# Reading a nanobody interface on a Leptospira DUF1508 domain-containing protein

The target is a DUF1508 domain-containing protein from Leptospira, and the binder is a nanobody. Residues are numbered sequentially along each chain.

Target sequence: MKQYKSCLGVSELSNWKFFYKETSNGIYHFLGLRNSGNEVSYHGEGYDEVLSKCIEFAKIVEKNIQNI

Starting nanobody sequence: QVQLQESGGGLVAAGGSLRLSCAASGNTSIIVAVGWYRQAPGKERELVASILILGDTYYADSVKGRFTISRDNAKNTVYLAMASLKPEDTAVYYCAAKRIAGRVELSPGDTEYDYWGQGTQVTVSS

Structures and outcomes alike are computed, not measured: each effect below comes from predicted structures scored at the binding interface.

## CDR1 and CDR2 beside the target's helices

Trial 1. What happens when I30, in the binder's CDR1, becomes proline (I30P)?

Prediction: I30P is predicted to be deleterious against the baseline, the best design so far, which stays unchanged. I30 lies against the target's N67, near the end of a helix. The model doesn't place P30 confidently, so its new contacts can't be read. Proline is more rigid than isoleucine, which may disturb the loop here.

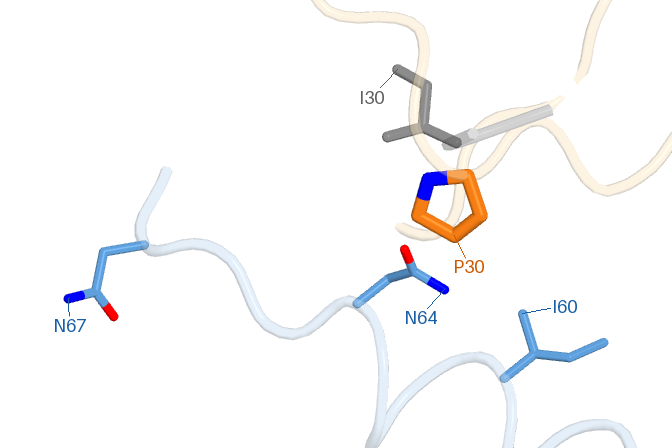
I30P in CDR1, with the old side chain in gray, the new one in orange and the target's I60, N64 and N67 in blue. Dashes in these pictures mark polar contacts in a single prediction; the text follows the consensus of the predictions, so the two can differ.

Trial 2. How does the baseline respond to two tyrosines, N27Y in CDR1 and L54Y in CDR2?

Prediction: the pair is predicted to be deleterious, and neither substitution is kept. In the baseline, N27 only grazes the target's N67, while L54 rests on helix residues K53 and E56. Neither tyrosine gets a reliable position in the model. The larger aromatic ring at 54 may be hard to fit where leucine sat, but the trial can't say which substitution does the harm.

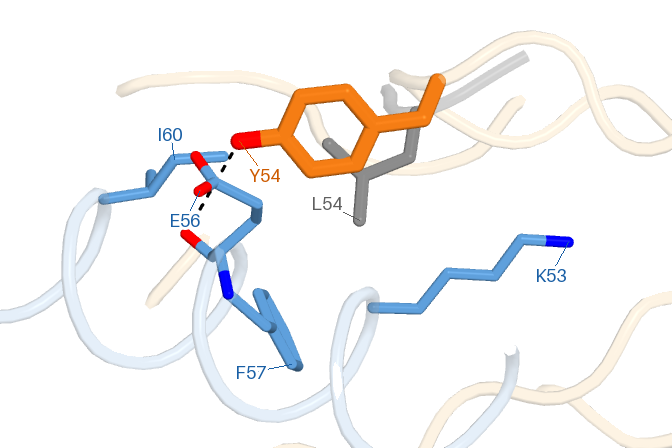
L54Y in CDR2, near the target's K53, E56, F57 and I60.

## CDR3 along the target's strands

Trial 3. What do L52S in CDR2 and R103H and E105L in CDR3 do together?

Prediction: this trio is predicted to be deleterious, so the baseline stands. Before the change, L52 covers the target's Y42, R103 forms a salt bridge with the target's E39, and E105 just brushes S41 and H43. The new residues have no dependable placement. One plausible cost is charge: histidine is mostly neutral at physiological pH, so it should pair less well with E39 than arginine does. The three effects remain tangled.

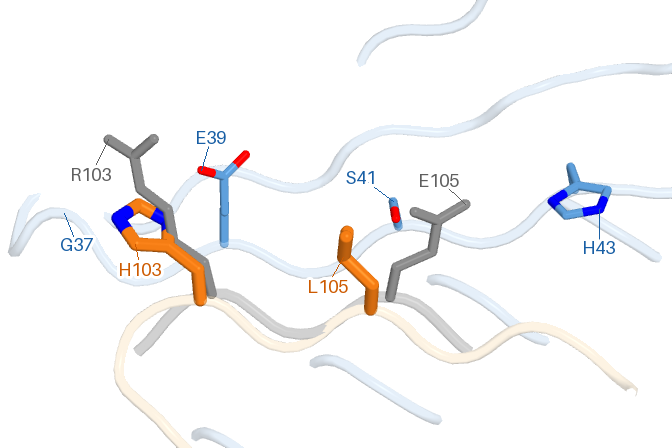
R103H and E105L in CDR3, near the target's G37, E39, S41 and H43.

Trial 4. What follows from G102R and S107M, both in CDR3?

Prediction: together they are predicted to be strongly beneficial, and both are carried into the baseline. The backbone at 102 keeps its hydrogen bond with the backbone of the target's E39, and R102's side chain adds one to the backbone of S36. M107 gives up S107's hydrogen bond to H43 and merely skims that residue. Elsewhere, the binder's E105 now lies against H43, while I100 loses I60. Arginine's long, polar side chain probably helps, since glycine has none to offer, but the credit can't be divided between the two.

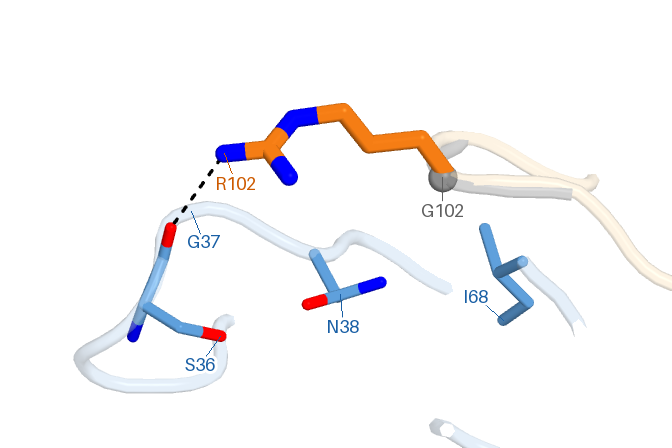
G102R in CDR3, near the target's S36, G37, N38 and I68.

Trial 5. Can V104, in the middle of CDR3, be replaced by tyrosine (V104Y)?

Prediction: V104Y is predicted to be strongly deleterious, and valine stays. V104 bonds through its backbone with the target's E39 and S41, while its side chain meets F57. The model offers no trustworthy position for Y104. Tyrosine is much larger than valine and carries a polar hydroxyl, so it may not fit this largely hydrophobic spot.

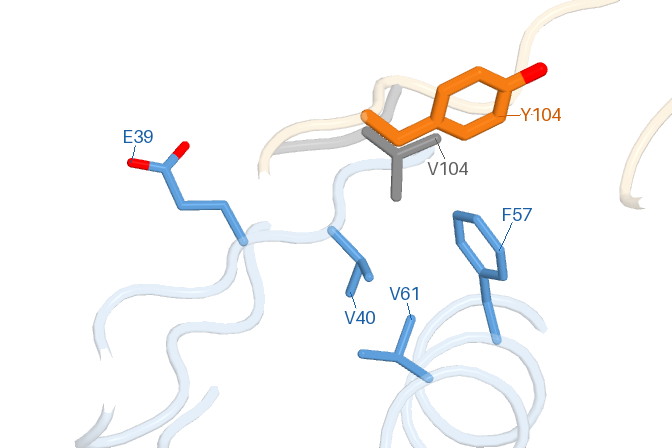
V104Y in CDR3, near the target's E39, V40, F57 and V61.

Trial 6. What if the same position takes leucine instead (V104L)?

Prediction: leucine is predicted to be deleterious too, though less severely than tyrosine, and V104 remains. L104 keeps both backbone hydrogen bonds, but its side chain leaves F57 for V40. Around it, the binder's V32 also loses F57, L54 loses Y42 and E105 loses its hydrogen bond to H43, while I53 gains F57. Leucine is as hydrophobic as this site seems to ask, so its different shape may be what costs the design.

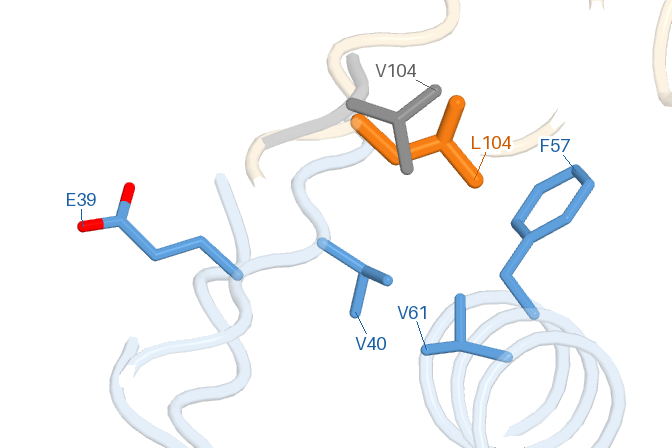
V104L in CDR3, near the target's E39, V40, F57 and V61.

Trial 7. What does shortening E105 to serine (E105S) do?

Prediction: E105S is predicted to be beneficial, and it joins the baseline. E105 both hydrogen-bonds to and lies against the target's H43. S105 drops those contacts and hydrogen-bonds to S41 instead. A small, uncharged polar side chain appears to suit this stretch of strand better than a longer, charged one.

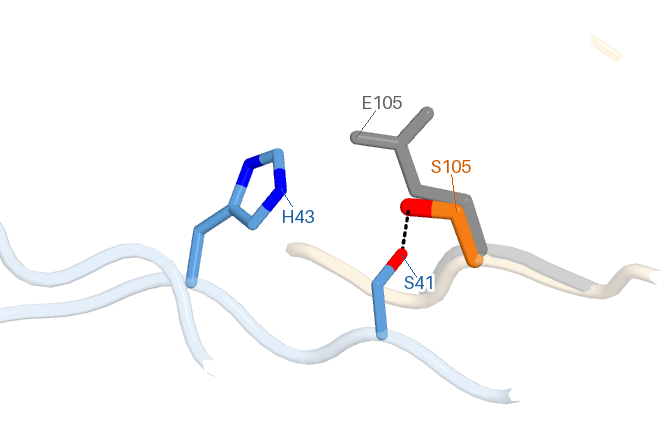
E105S in CDR3, near the target's S41 and H43.

## CDR1 and CDR3 around F57

Trial 8. How does the baseline take an aromatic residue in CDR1, V32Y?

Prediction: V32Y alone is predicted to be strongly deleterious, and V32 is retained. Valine and tyrosine both touch the target's F57. Nearby, the binder's I53 gains F57 and D56 gains contact with Y42, while L54 loses Y42 and S105 loses its hydrogen bond to S41. These modest exchanges don't clearly explain so large a drop.

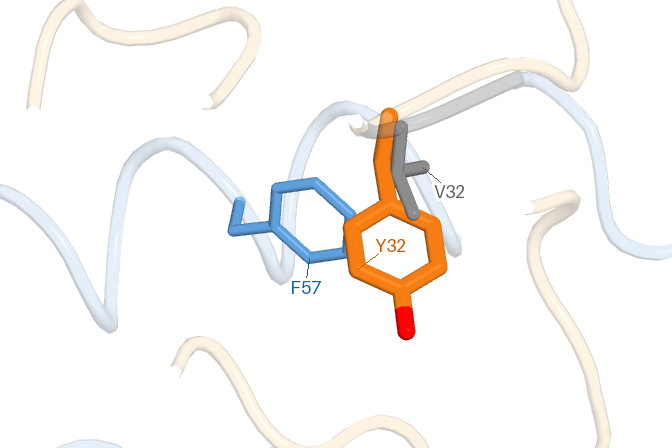
V32Y in CDR1, near the target's F57.

Trial 9. What if V32Y comes with two CDR3 substitutions, I100L and V104I?

Prediction: the trio is predicted to be beneficial, and all three substitutions enter the baseline. Y32 still meets F57. L100 touches I60, N64 and I68, where I100 had V61, N64 and I68. I104 keeps the backbone bonds with E39 and S41, and reaches V40 and V61 as well as F57. The binder's L52 and I53 gain F57 and L106 gains V40, although I30 loses N67 and L54 loses Y42 and K53. Isoleucine's extra bulk over valine may help fill the hydrophobic surface. Since V32Y failed alone, its value here seems to depend on its companions.

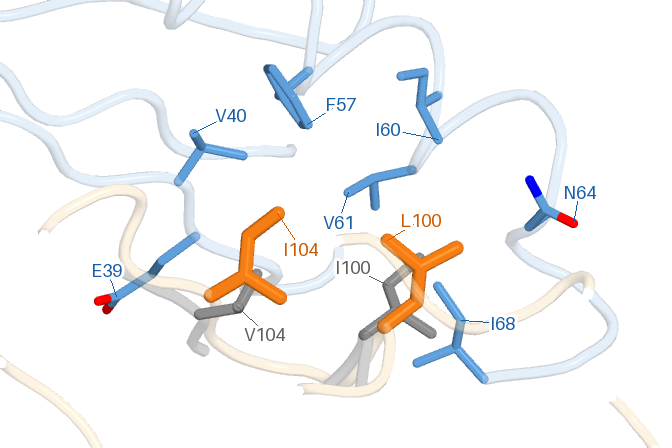
I100L and V104I in CDR3, near the target's E39, V40, F57, I60, V61, N64 and I68.

## The loop flanks and CDR2

Trial 10. Does D110, late in CDR3, tolerate asparagine (D110N)?

Prediction: D110N is predicted to be strongly deleterious, so aspartate stays. Neither residue has a steady contact with the target. Elsewhere, the binder's D56 loses its packing against K53 and I104 loses V61. The substitution removes a negative charge, which may matter within the nanobody itself, but the contacts alone don't account for the size of the effect.

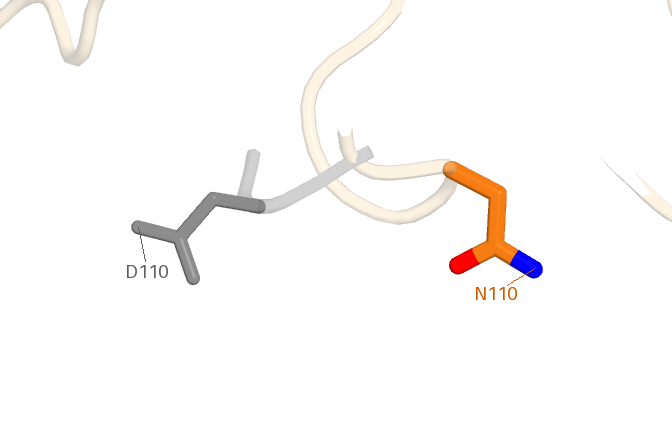
D110N in CDR3, with the old binder laid onto the new pose and no target residue close enough to draw.

Trial 11. What do Y32W in CDR1, L52I in CDR2 and L106Q in CDR3 do together?

Prediction: the combination is predicted to be deleterious, and none of it is adopted. W32 and I52 still touch F57, as their predecessors did. Q106 keeps L106's backbone hydrogen bond with S41 and its contact with Y42, and adds hydrogen bonds to H43, but loses V40, K53 and F57. The binder's D56 also trades its salt bridge with K53 for a hydrogen bond to Y42. Polar glutamine is probably a poorer match for the hydrophobic residues under position 106, though the trial doesn't isolate it.

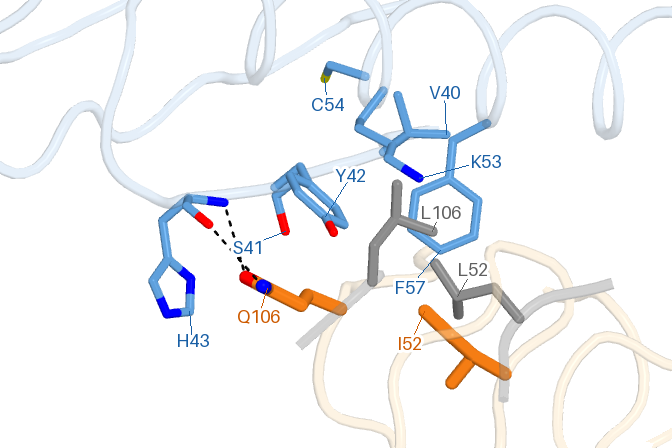
L52I in CDR2 and L106Q in CDR3, near the target's V40, Y42, H43, K53 and F57.

Trial 12. What happens with V34T in CDR1 and G109K in CDR3?

Prediction: the two together are predicted to be deleterious, leaving the baseline as it was. Neither position has a steady target contact before or after. The visible losses are indirect: the binder's I53 no longer touches I60, nor I104 V61. The changes may disturb how the loops are held, but the contacts don't show which one is responsible.

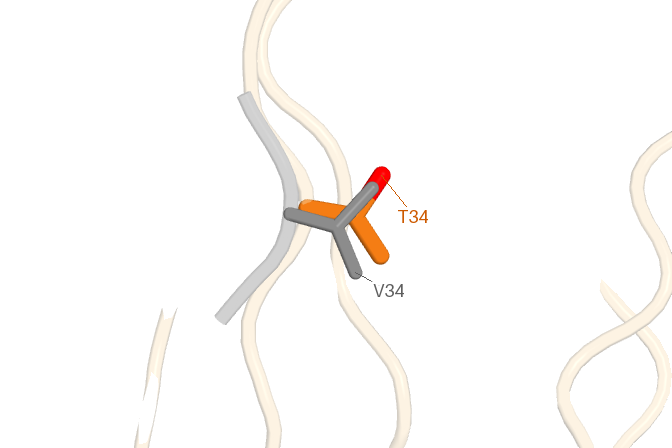
V34T in CDR1, with no target residue close enough to draw.

Trial 13. Does a long, charged residue at S29 in CDR1 (S29R) change anything?

Prediction: S29R is predicted to be neutral, and the baseline keeps serine. S29 only skims the target's N64, and R29 makes no steady contact. With so little interaction at stake, a small effect is unsurprising.

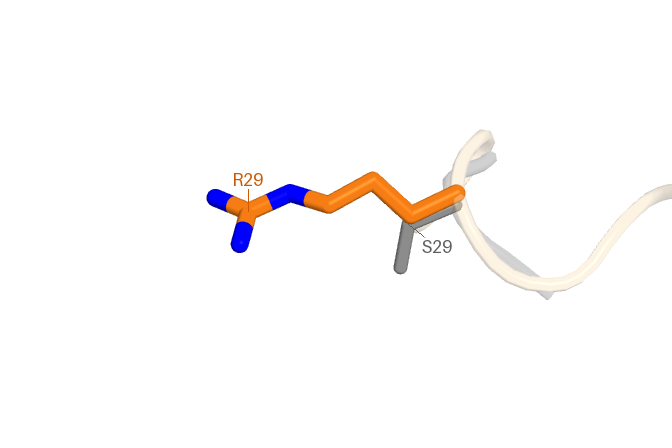
S29R in CDR1, with no target residue close enough to draw.

## The centre of CDR3

Trial 14. How do I104N and L106Y, two neighbouring CDR3 substitutions, fare together?

Prediction: the pair is predicted to be strongly deleterious, and neither is kept. I104 covers V40, F57 and V61. L106 covers V40, Y42, K53 and F57, and both residues bond with the strand through their backbones. The model can't settle either replacement. Asparagine is polar, a likely mismatch for I104's hydrophobic neighbours, but Y106 may contribute to the loss.

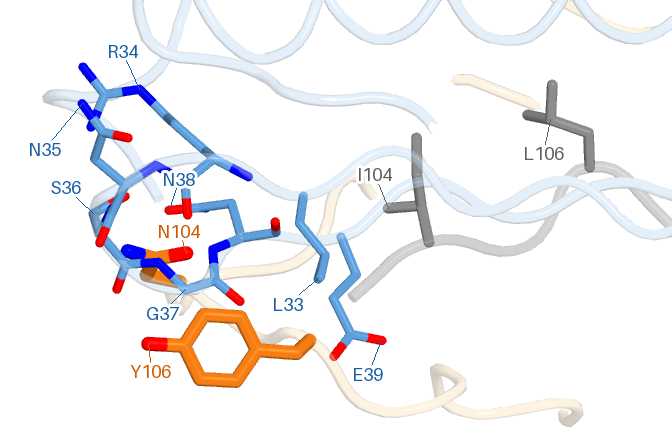
I104N and L106Y in CDR3, with the variant laid onto the earlier design's pose near target residues including S36, G37, N38 and E39.

Trial 15. What do L100G, R102F and I104N, all in CDR3, do as a set?

Prediction: the set is predicted to be strongly deleterious, and the baseline holds. L100 touches I60, N64 and I68, while R102 lies along G37 and its side chain hydrogen-bonds to the backbone of S36. No replacement has a confident position. Glycine lacks leucine's hydrophobic side chain and phenylalanine can't replace arginine's side-chain hydrogen bond, so several losses may add up.

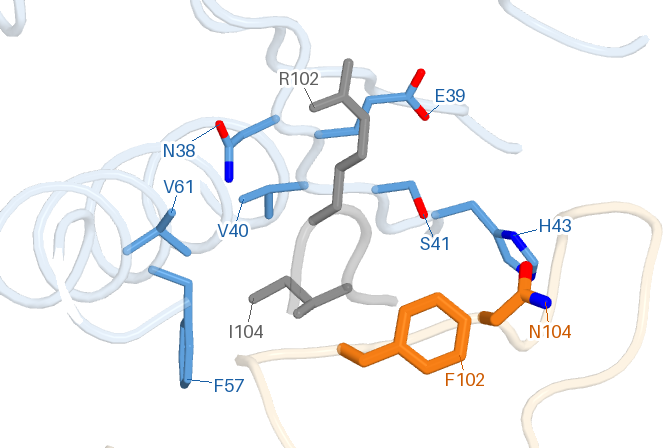
R102F and I104N in CDR3, with the variant laid onto the earlier design's pose near the target's N38, E39, V40, F57 and V61.

Trial 16. What does a positive charge at position 106 (L106K) do on its own?

Prediction: L106K is predicted to be strongly deleterious, and leucine stays. K106 still touches Y42, and it gains H43, including a hydrogen bond to its backbone. It loses V40, K53 and F57, along with the backbone hydrogen bond to S41. Other binder residues shift too: L52 loses F57 and M107 loses Y42, while S29 gains a hydrogen bond to N64. A charged side chain probably suits this hydrophobic patch poorly, and the target's own K53 is close by.

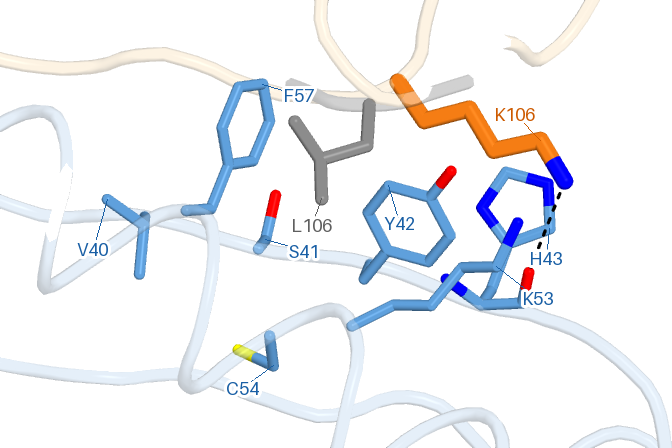
L106K in CDR3, near the target's V40, S41, Y42, H43, K53 and F57.

## The final design

The best design is the baseline set in trial 9, carrying V32Y, I100L, G102R, V104I, E105S and S107M. Overall, it is predicted to be strongly beneficial relative to the start.

Final nanobody sequence: QVQLQESGGGLVAAGGSLRLSCAASGNTSIIYAVGWYRQAPGKERELVASILILGDTYYADSVKGRFTISRDNAKNTVYLAMASLKPEDTAVYYCAAKRLARRISLMPGDTEYDYWGQGTQVTVSS

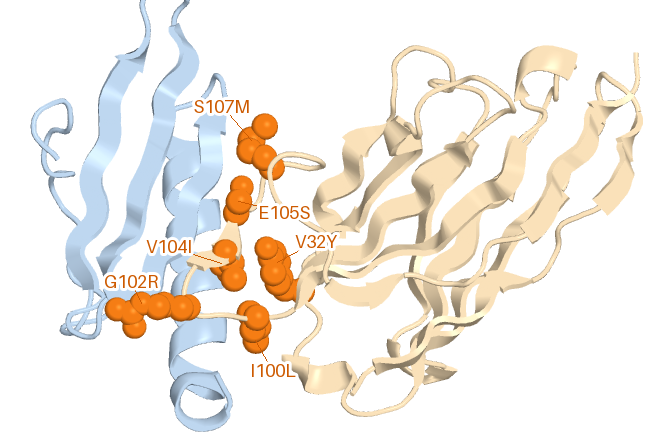
The whole final complex, with the target in pale blue, the binder in pale orange and the side chains that differ from the start as orange spheres.

## What this target wants from a binder

The predictions favor a CDR3 that runs along the target's E39–S41 strand, bonding through its backbone while hydrophobic side chains cover F57 and its neighbours. Position 104 favors valine or isoleucine: leucine and tyrosine each fare worse alone, and asparagine appears only in failing combinations. Position 106 favors leucine. Lysine is clearly disfavored there, while glutamine and tyrosine are less certain because they were tried with other changes.

Around that core, arginine at 102 looks useful for reaching S36, though it arrived with S107M. Arginine at 103 suits the acidic E39, and aspartate at 56 suits K53, but neither has been tested in isolation. Serine is favored over glutamate at 105. Leucine at 100 and tyrosine at 32 belong to a successful combination, and tyrosine should not be assumed to help without its partners.

The predictions also advise against proline at 30 and asparagine at 110, even though D110 doesn't touch the target. Position 29 seems tolerant, at least of arginine. The broad lesson is to match hydrophobic side chains to the F57 patch, keep polar and charged ones where they have a partner, and remember that residues outside the contact surface can still matter.